Reshaping a nanobody against an inorganic triphosphatase

The target was an inorganic triphosphatase from Bacteroidota, possibly a single domain of it: MNLIDKYGSSDKYGLRIQQGRYYSMKKEIERKFLVTGEYQSKAFAQNKIKQGYLCRSSGRTVRIRISNEKGYLTIKGASDASGMERYEWEKEIPLSEAGELMELCEPGTIDKTRYLIQNGKHLFEVDEFHGENQGLVIAEIELASKNETFILPDFIGEEVTGDRRYYNSQLTKQPFTTW

The starting binder was this nanobody: QVQLVESGGGLVQAGGSLRLSCAASGNISNVFAVGWYRQTPGSQRELVATILNVFSSSAGNTNYVDSVKGRFTISGDNAKNTVYLQMSSLKPEDTAVYYCNLLKPTGGKVHFEQYWGQGTQVTVSS

Here is the predicted structure of the unmutated complex.
């Protein structure tokens, strides 16, 4: 009898249920853009986000995020050669624990409002940064494949996919207002 | 996995009414938003209306595109896992294929899986 298949390393024996219950794992495929036009009135929803980093080394991050009173722990791997694809592990954690872990983060935090805008079949997330990154607005779109096409909304400017200056973790070290 | 089935489209005279239904099935716990979108040939799908947190114990905020405010109402029925678009005072420019869209969090926060229905045709004649 293969105990690994029975108790934890196999889809057959509840691995999916454990993953679905406590965390998600995926390769995130994403493109990022600067924003040059009006976006706020186009949003159907918005989320307030505060986050900090327990680890922000090159090639991996450990992030604590509080979004609309829910806490999250996220681990991201390095971007691939295209700059679009990163491994992501994420789990919702109790808000009180996220608050305590936030106090352990390295200096520098992200404070932003994320606007949700549908453009055709694609959801754009437009991050309006506050505090030390005031003046920065970044649009992101998550894709099913690297070759997926979409129409750019009229508020979209220069693509910055893979430009590490615009990574949230890097913005905690070199905030936009210091560029 | 989520499946969405739209119904209720059809041919209607200007000034008339229709109610569209979007029945959701599958894993619909923790749904962030359900929305109605419409599309005419040669154009992208455009937002018509959204309702946040629709299948939770407290229905959330609604949002409408300006051209339908006062004429269309989005609502949910948790017992039937269904979202409705009540359309009244219909105009020829409302003619389109109407699609239901459902957003679920991936990993529980700011990124979403999208699910779309197959669409239902609404045709408004003058």
């Amino acid at each position: 009898m293969n105990l690994i298949d029975k108790y934890g390393s196999s889809d057959k024996y509840g691995l999916r249920i454990q993953q679905g219950r406590y965390y998600s794992m995926k390769k995130e495929i994403e493109r990022k853009f600067l924003v040059t036009g009006e976006y706020q009135s186009k949003a159907f929803a918005q989320n307030k986000i505060k986050q900090g980093y327990l680890c922000r080394s090159s090639g991996r991050t450990v992030r604590i995020r509080i979004s609309n009173e829910k806490g999250y722990l996220t681990i991201k791997g390095a971007s691939d050669a295209s700059g679009m694809e990163r491994y992501e592990w994420e789990k919702e954690i109790p808000l009180s624990e996220a608050g305590e872990l936030m106090e352990l983060c390295e200096p520098g935090t992200i404070d932003k409002t994320r606007y949700l805008i549908q453009n055709g079949k694609h959801l754009f997330e437009v991050d309006e940064f506050h505090g030390e990154n005031q003046g920065l607005v970044i649009a992101e779109i998550e894709l099913a494949s690297k070759n997926e096409t979409f129409i750019l909304p009229d508020f979209i400017g220069e693509e910055v996919t893979g430009d590490r200056r615009y990574y949230n973790s890097q913005l905690t070290k070199q905030p936009f207002t210091t560029w | 996995q989520v499946q969405l089935v739209e119904s209720g489209g059809g041919l209607v005279q200007a000034g008339g009414s229709l109610r569209l239904s979007c029945a959701a099935s599958g894993n619909i716990s923790n749904v962030f938003a359900v929305g109605w979108y419409r599309q005419t040939p040669g154009s992208q799908r455009e937002l018509v209306a959204t309702i946040l947190n629709v299948f939770s114990s407290s229905a959330g905020n609604t949002n409408y595109v300006d051209s339908v405010k006062g004429r269309f109402t989005i609502s949910g029925d948790n017992a039937k896992n269904t979202v409705y678009l009540q359309m009244s005072s219909l105009k020829p420019e409302d003619t389109a294929v109407y699609y239901c869209n459902l957003l679920k969090p991936t990993g529980g926060k700011v990124h979403f899986e999208q699910y779309w229905g197959q669409g239902t045709q609404v045709t408004v004649s003058s």

The site lay mostly on the target's strands. Target F44, A45, L116 and L123 offered nonpolar surface, with Q118 and K121 nearby, while K26, E28 and E125 made a charged stretch facing the binder's CDR3. Numbering ran sequentially along each chain, with no antibody scheme. Every structure and binding effect here came from computation, and none was measured. In each round, changes were made to the best design so far, the parent sequence, and judged against it.

We began with P105T, in CDR3, where the proline had no lasting contact with the target. Predicted binding got better. The threonine made no lasting contact either, but the pose shifted: binder G108 formed a backbone hydrogen bond with target K91, and binder V110 settled against target Y72. Removing proline's constraint on the backbone may have let the loop rearrange. P105T entered the parent sequence.

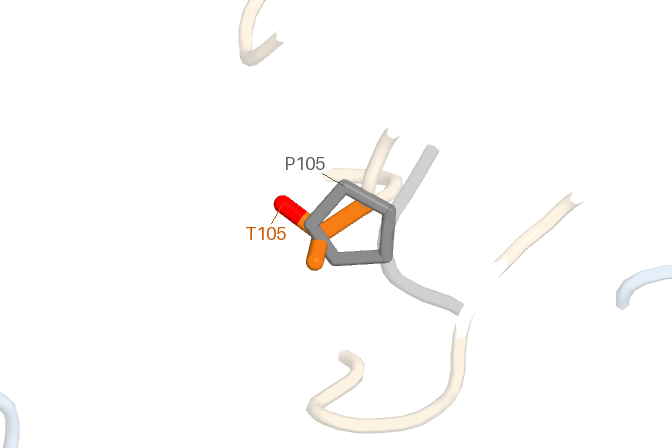
P105T, with no target residue near enough to draw; the close-ups show old side chains in gray, new ones in orange and target residues in blue. Each close-up shows one of several predicted models, with close polar atoms joined by dashes; the discussion ignores those that don't recur across predictions.

Round two combined T50W, T106I, F112L and Y115M. In CDR2, T50 rested on target F44. In CDR3, T106 had no stable contact, F112 lay against target L116 and L123, and Y115 grazed target Y13. The predicted outcome was a loss of affinity. W50 stayed on F44 and hydrogen-bonded to its backbone, but L112 reached only L116, I106 and M115 held nothing, and the backbone bond from binder G108 disappeared. Poorer coverage of the target leucines may have contributed, though the changes could not be separated. The set was dropped.

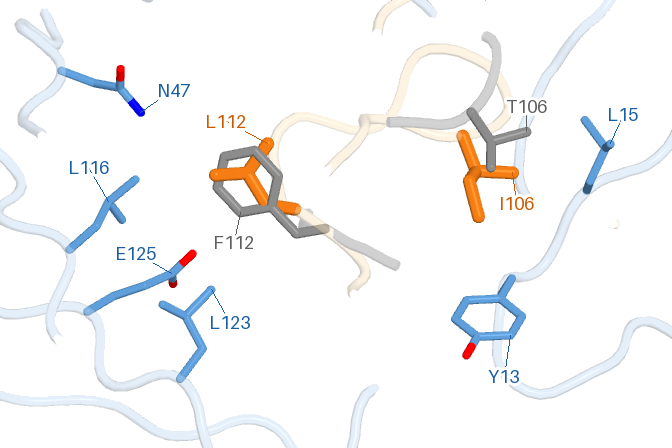
F112L and T106I, with target Y13, L15, N47, L116, L123 and E125.

Next came T106V, G108E, K109H and Y115F, all in CDR3. T106 and Y115 had little or no contact, G108 had its backbone bond to target K91, and K109 lay against the like-charged target K26. Carrying these changes, the nanobody was predicted to be a weaker binder than the parent sequence. H109 moved onto target Y72, which binder V110 lost, and V106 and F115 found no steady partner. E108 gave up the backbone bond and sat against target E92, so one repulsion had plausibly been traded for another. None was kept.

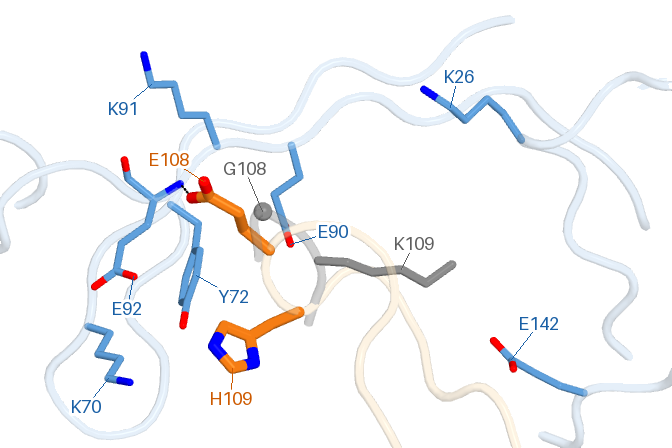
K109H and G108E, with target K26, Y72, E90, K91 and E92 among the residues drawn.

Round four tried L52P, at a CDR2 leucine that leaned on target A45. For this variant, the computed affinity declined sharply. The proline lost that contact, and the G108 backbone bond went too. Proline is shorter and lacks a backbone NH, so it may have both failed to reach A45 and distorted the loop. The leucine stayed.

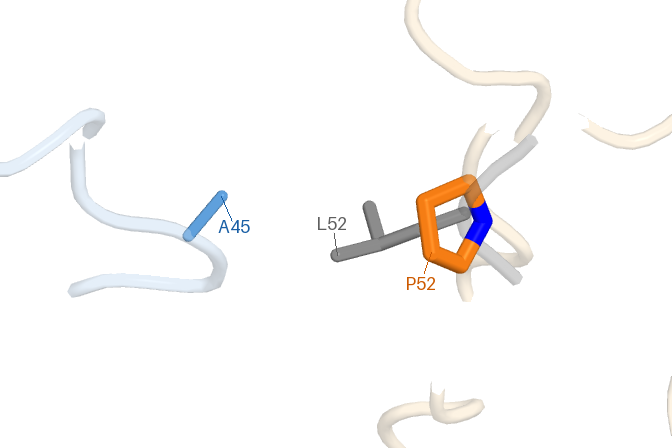
L52P, with target A45.

Round five tested T50V, at the threonine resting on target F44. Relative to the parent sequence, this made an essentially equivalent binder in the model. Valine sat on F44 just as threonine had, and binder Q44 picked up a hydrogen bond to target N119. The two side chains have nearly the same shape, which suggested that the hydroxyl mattered little here. The parent sequence was unchanged.

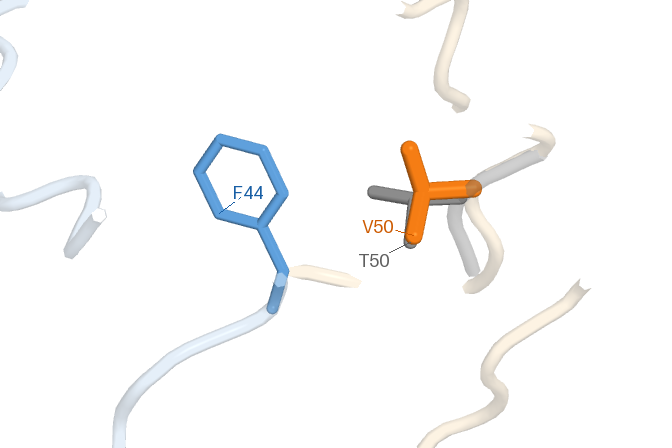
T50V, with target F44.

Round six brought K109G, V110T, F112Y and E113K. K109 was still beside target K26, and V110 touched target Y72 and E90, bonding to E90 through its backbone. F112 covered target L116 and L123, and E113 touched target Y13. When it came to this combination, predicted binding got better. T110 kept the valine's contacts and added a side-chain hydrogen bond to E90. Y112 kept both leucines, touched target E125 and hydrogen-bonded to target N47. G109 no longer faced K26 with a like charge, K113 had no steady contact, and the G108 bond to K91 was lost. Adding hydroxyls while preserving shape was an attractive explanation, but no single change could claim the gain. All four were carried forward.

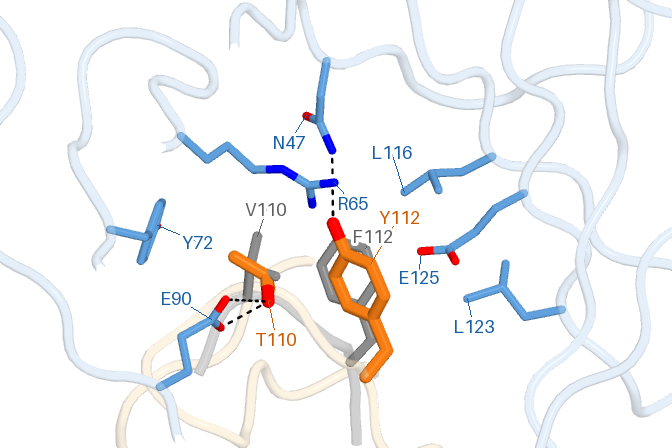
V110T and F112Y, with target N47, R65, Y72, E90, L116, L123 and E125.

Then came T110Y, replacing the threonine that lay against target Y72 and hydrogen-bonded to E90. The prediction was a loss of affinity. The tyrosine took up different partners, lying on target R65 and bonding to N168 and, through its backbone, to R114, while binder G108 bonded to E90. The ring was probably too large for the spot that valine and threonine had occupied, and the new contacts did not compensate. T110 remained.

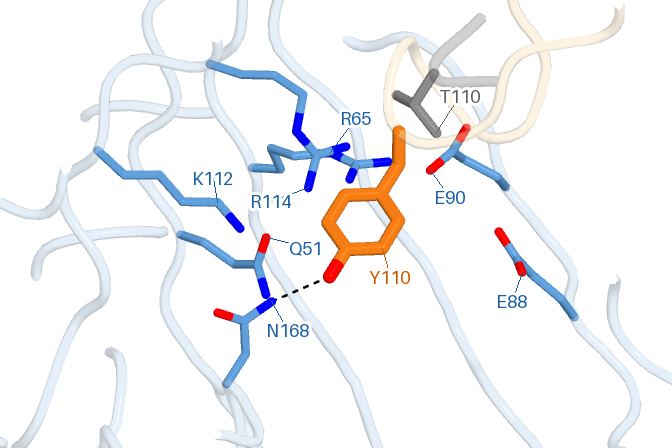
T110Y, with target R65, E88, E90, R114 and N168 among the residues drawn.

Round eight paired L103F with G108L. In CDR3, L103 sat against target F44 and L123, while G108 only brushed target Y72 and E90 to E92. Carrying both, the nanobody was expected to bind far more weakly than the parent sequence. F103 added target Q118, and L108 spread over target Y22 to S24, E90 and K91. Meanwhile, framework Q44 lost its hold on target G120 and I151. The extra bulk may have changed how the nanobody sat, though either change could have been responsible. Both were discarded.

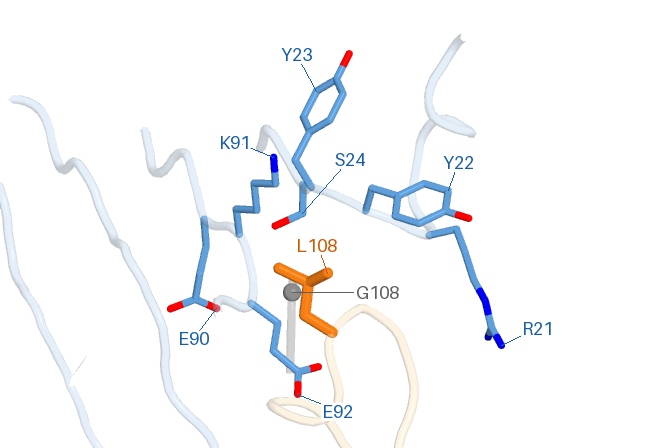
G108L, with target Y22, Y23, S24, E90 and K91 among the residues drawn.

Round nine made F32R and G109K. In CDR1, F32 lay on target A45 and L116, and G109 skimmed target Y72 and E90. For this variant, the predicted affinity improved. R32 hydrogen-bonded to target N47 and the backbone of Q46, and its neighbor A33 came to rest on target F44. The restored K109 now bonded to target S24 instead of crowding K26. Both long side chains had found polar partners, which could explain the gain. The pair joined the parent sequence.

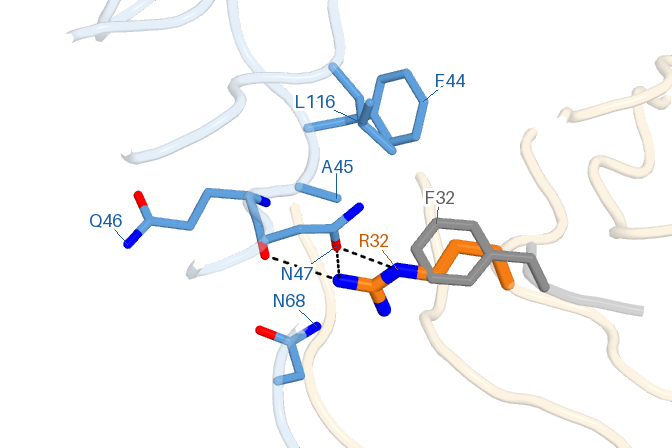
F32R, with target F44, A45, Q46, N47, N68 and L116.

Round ten applied R32F alone, removing the arginine that bonded to target Q46 and N47. Relative to the parent sequence, this made a poorer binder in the model. The phenylalanine returned to A45 and L116, and binder A33 left F44. Because K109 stayed in place, this showed that the arginine itself contributed, presumably by donating hydrogen bonds that a phenyl ring cannot. R32 was retained.

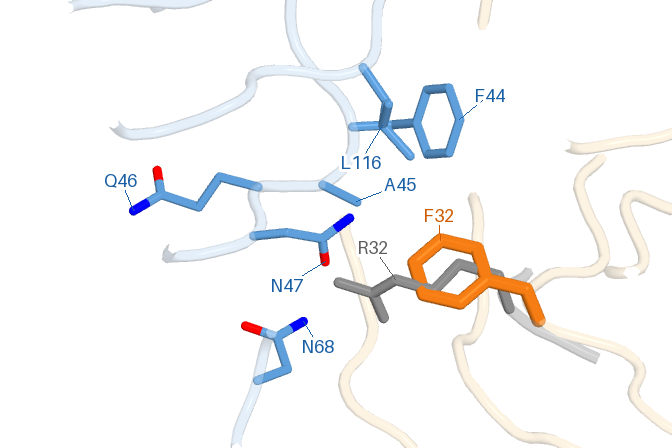
R32F, with target F44, A45, Q46, N47, N68 and L116.

We then had Y112V, at the tyrosine that covered target L116 and L123 and bonded to N47. Here, predicted binding got much worse. Valine only grazed L123 and E125. Binder A33 also lost F44, T110 lost its side-chain bond to E90, and G108 lost a backbone bond that it made with target E92 in the parent sequence. New contacts from binder N30 and W116 did not make up for this. The tyrosine appeared to anchor the loop as well as fill its own site, and it stayed.

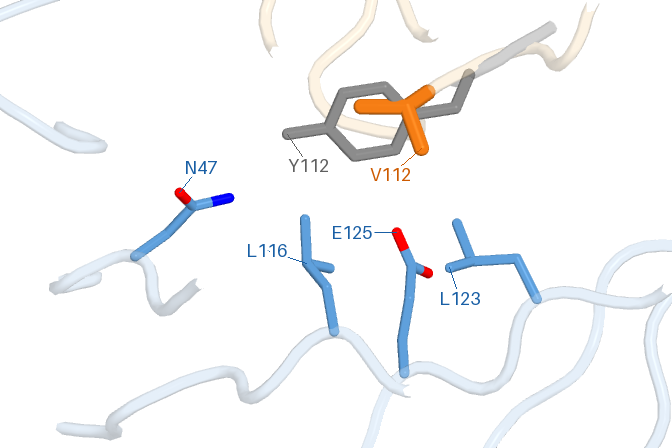
Y112V, with target N47, L116, L123 and E125.

Round twelve was L103M, at the leucine touching target F44 and L123. The predicted outcome was essentially no change in affinity. Methionine touched the same residues, as one might expect of a flexible, nonpolar side chain of similar volume. The parent sequence kept its leucine.

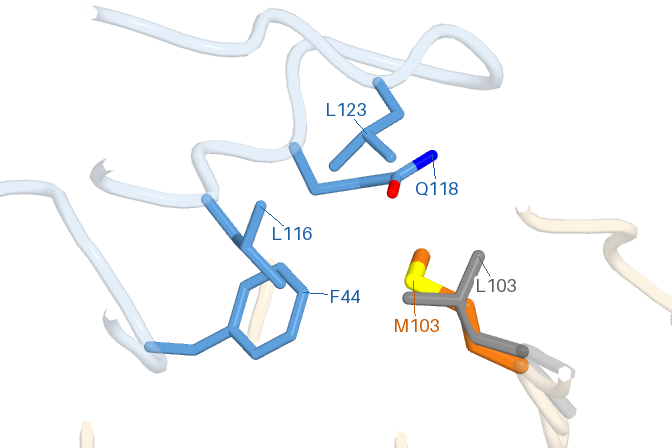
L103M, with target F44, L116, Q118 and L123.

Round thirteen introduced A33Y, where the CDR1 alanine rested on target F44. Carrying it, the nanobody was predicted to be a much weaker binder than the parent sequence. The tyrosine reached F44, A45 and L116, but binder R32 lost its bonds to target Q46 and N47, and binder L52 lost A45. The ring seemed to gain its contacts by displacing its neighbors. A33 was kept.

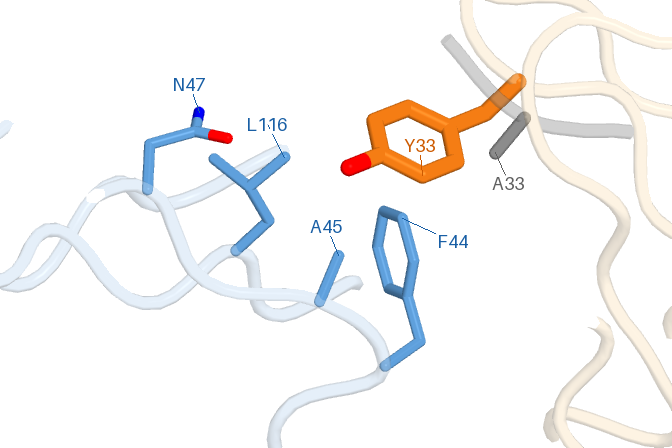
A33Y, with target F44, A45, N47 and L116.

Round fourteen combined T50I, L52V, H111W and Y112T. T50 and L52 touched target F44 and A45, respectively. H111 sat among target K26, E28, E88 and E142, hydrogen-bonding to the last two, and Y112 held target N47, L116 and L123. For this variant, the computed affinity fell steeply. The pose shifted, and although I50 stayed on F44, V52, W111 and T112 made only glancing contact. Shortening residue 112 had been costly by itself and probably was again, but the blame could not be divided. Nothing was carried forward.

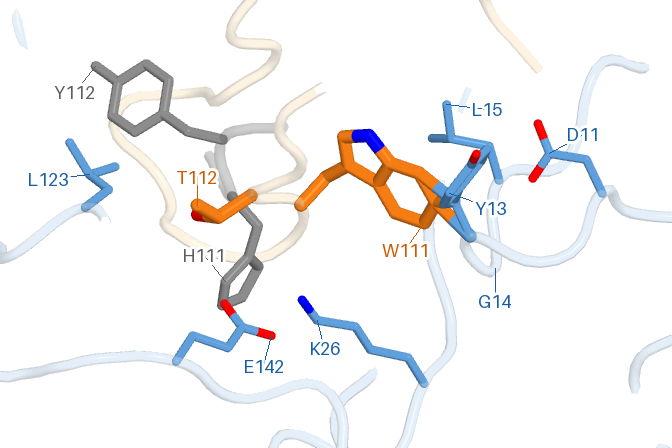
H111W and Y112T, with target Y13, L15, K26, L123 and E142 among the residues drawn.

Next was L103R, again at the leucine against target F44 and L123. Relative to the parent sequence, this made a far poorer binder by prediction. No reliable pose emerged, so there were no new contacts to interpret. A likely reason was the cost of burying a charge against nonpolar side chains. The leucine remained.

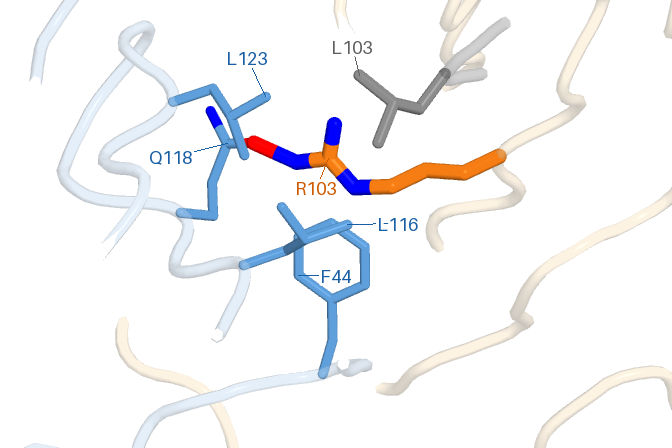
L103R, with target F44, L116, Q118 and L123.

Round sixteen made L103Y, H111R, Y112I and Q114N. L103 touched target F44 and L123, H111 bonded to target E88 and E142, and Y112 bonded to target N47 while covering L116 and L123. Q114 hydrogen-bonded to target Q118 and the backbone of K121. With these changes, predicted binding got worse. Y103 added a bond to Q118, and R111 formed salt bridges with target E30, E125, E140 and E142, though close to the positive R114. I112 kept the leucines but lost N47, N114 hardly reached its partners, and binder L52 and T110 lost packing contacts. Those losses may have outweighed the salt bridges, but no change was tested separately. The set was dropped.

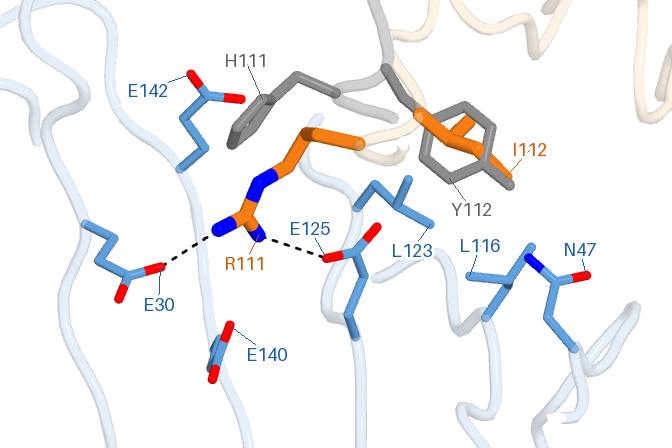
H111R and Y112I, with target E30, N47, L116, L123, E125, E140 and E142.

The best design overall was therefore the one from round nine. It carried F32R, P105T, V110T, F112Y and E113K, with residue 109 back to its original lysine. It was predicted to bind far better than the starting nanobody, with a confidently modelled interface.

Its sequence was: QVQLVESGGGLVQAGGSLRLSCAASGNISNVRAVGWYRQTPGSQRELVATILNVFSSSAGNTNYVDSVKGRFTISGDNAKNTVYLQMSSLKPEDTAVYYCNLLKTTGGKTHYKQYWGQGTQVTVSS

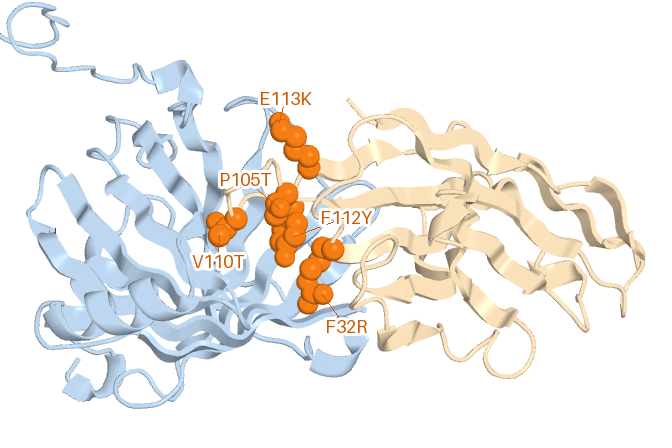
The whole final complex, with the target in pale blue, the binder in pale orange and the side chains that differ from the start as orange spheres.

So what did this target want? The predictions favored a binder that covered the nonpolar patch of target F44, A45, L116 and L123 while hydrogen-bonding around its rim. On the binder, that meant tyrosine at 112, spanning the leucines and reaching N47, and arginine at 32, bonding to Q46 and N47. Around target F44 and A45, they favored a small residue at 33, threonine or valine at 50, leucine at 52, and leucine or methionine at 103.

Along CDR3, they favored threonine over proline at 105, and a compact threonine at 110 facing target Y72 and E90. Binder G108, K109, H111 and Q114 supplied further hydrogen bonds, and framework Y37, Q44 and R45 added packing, though none of these was tested alone. The clearest things to avoid were proline at 52, a large ring at 33 or 110, arginine at 103 and a short side chain at 112. In these models, new contacts often failed to pay when they came at the expense of those already in place.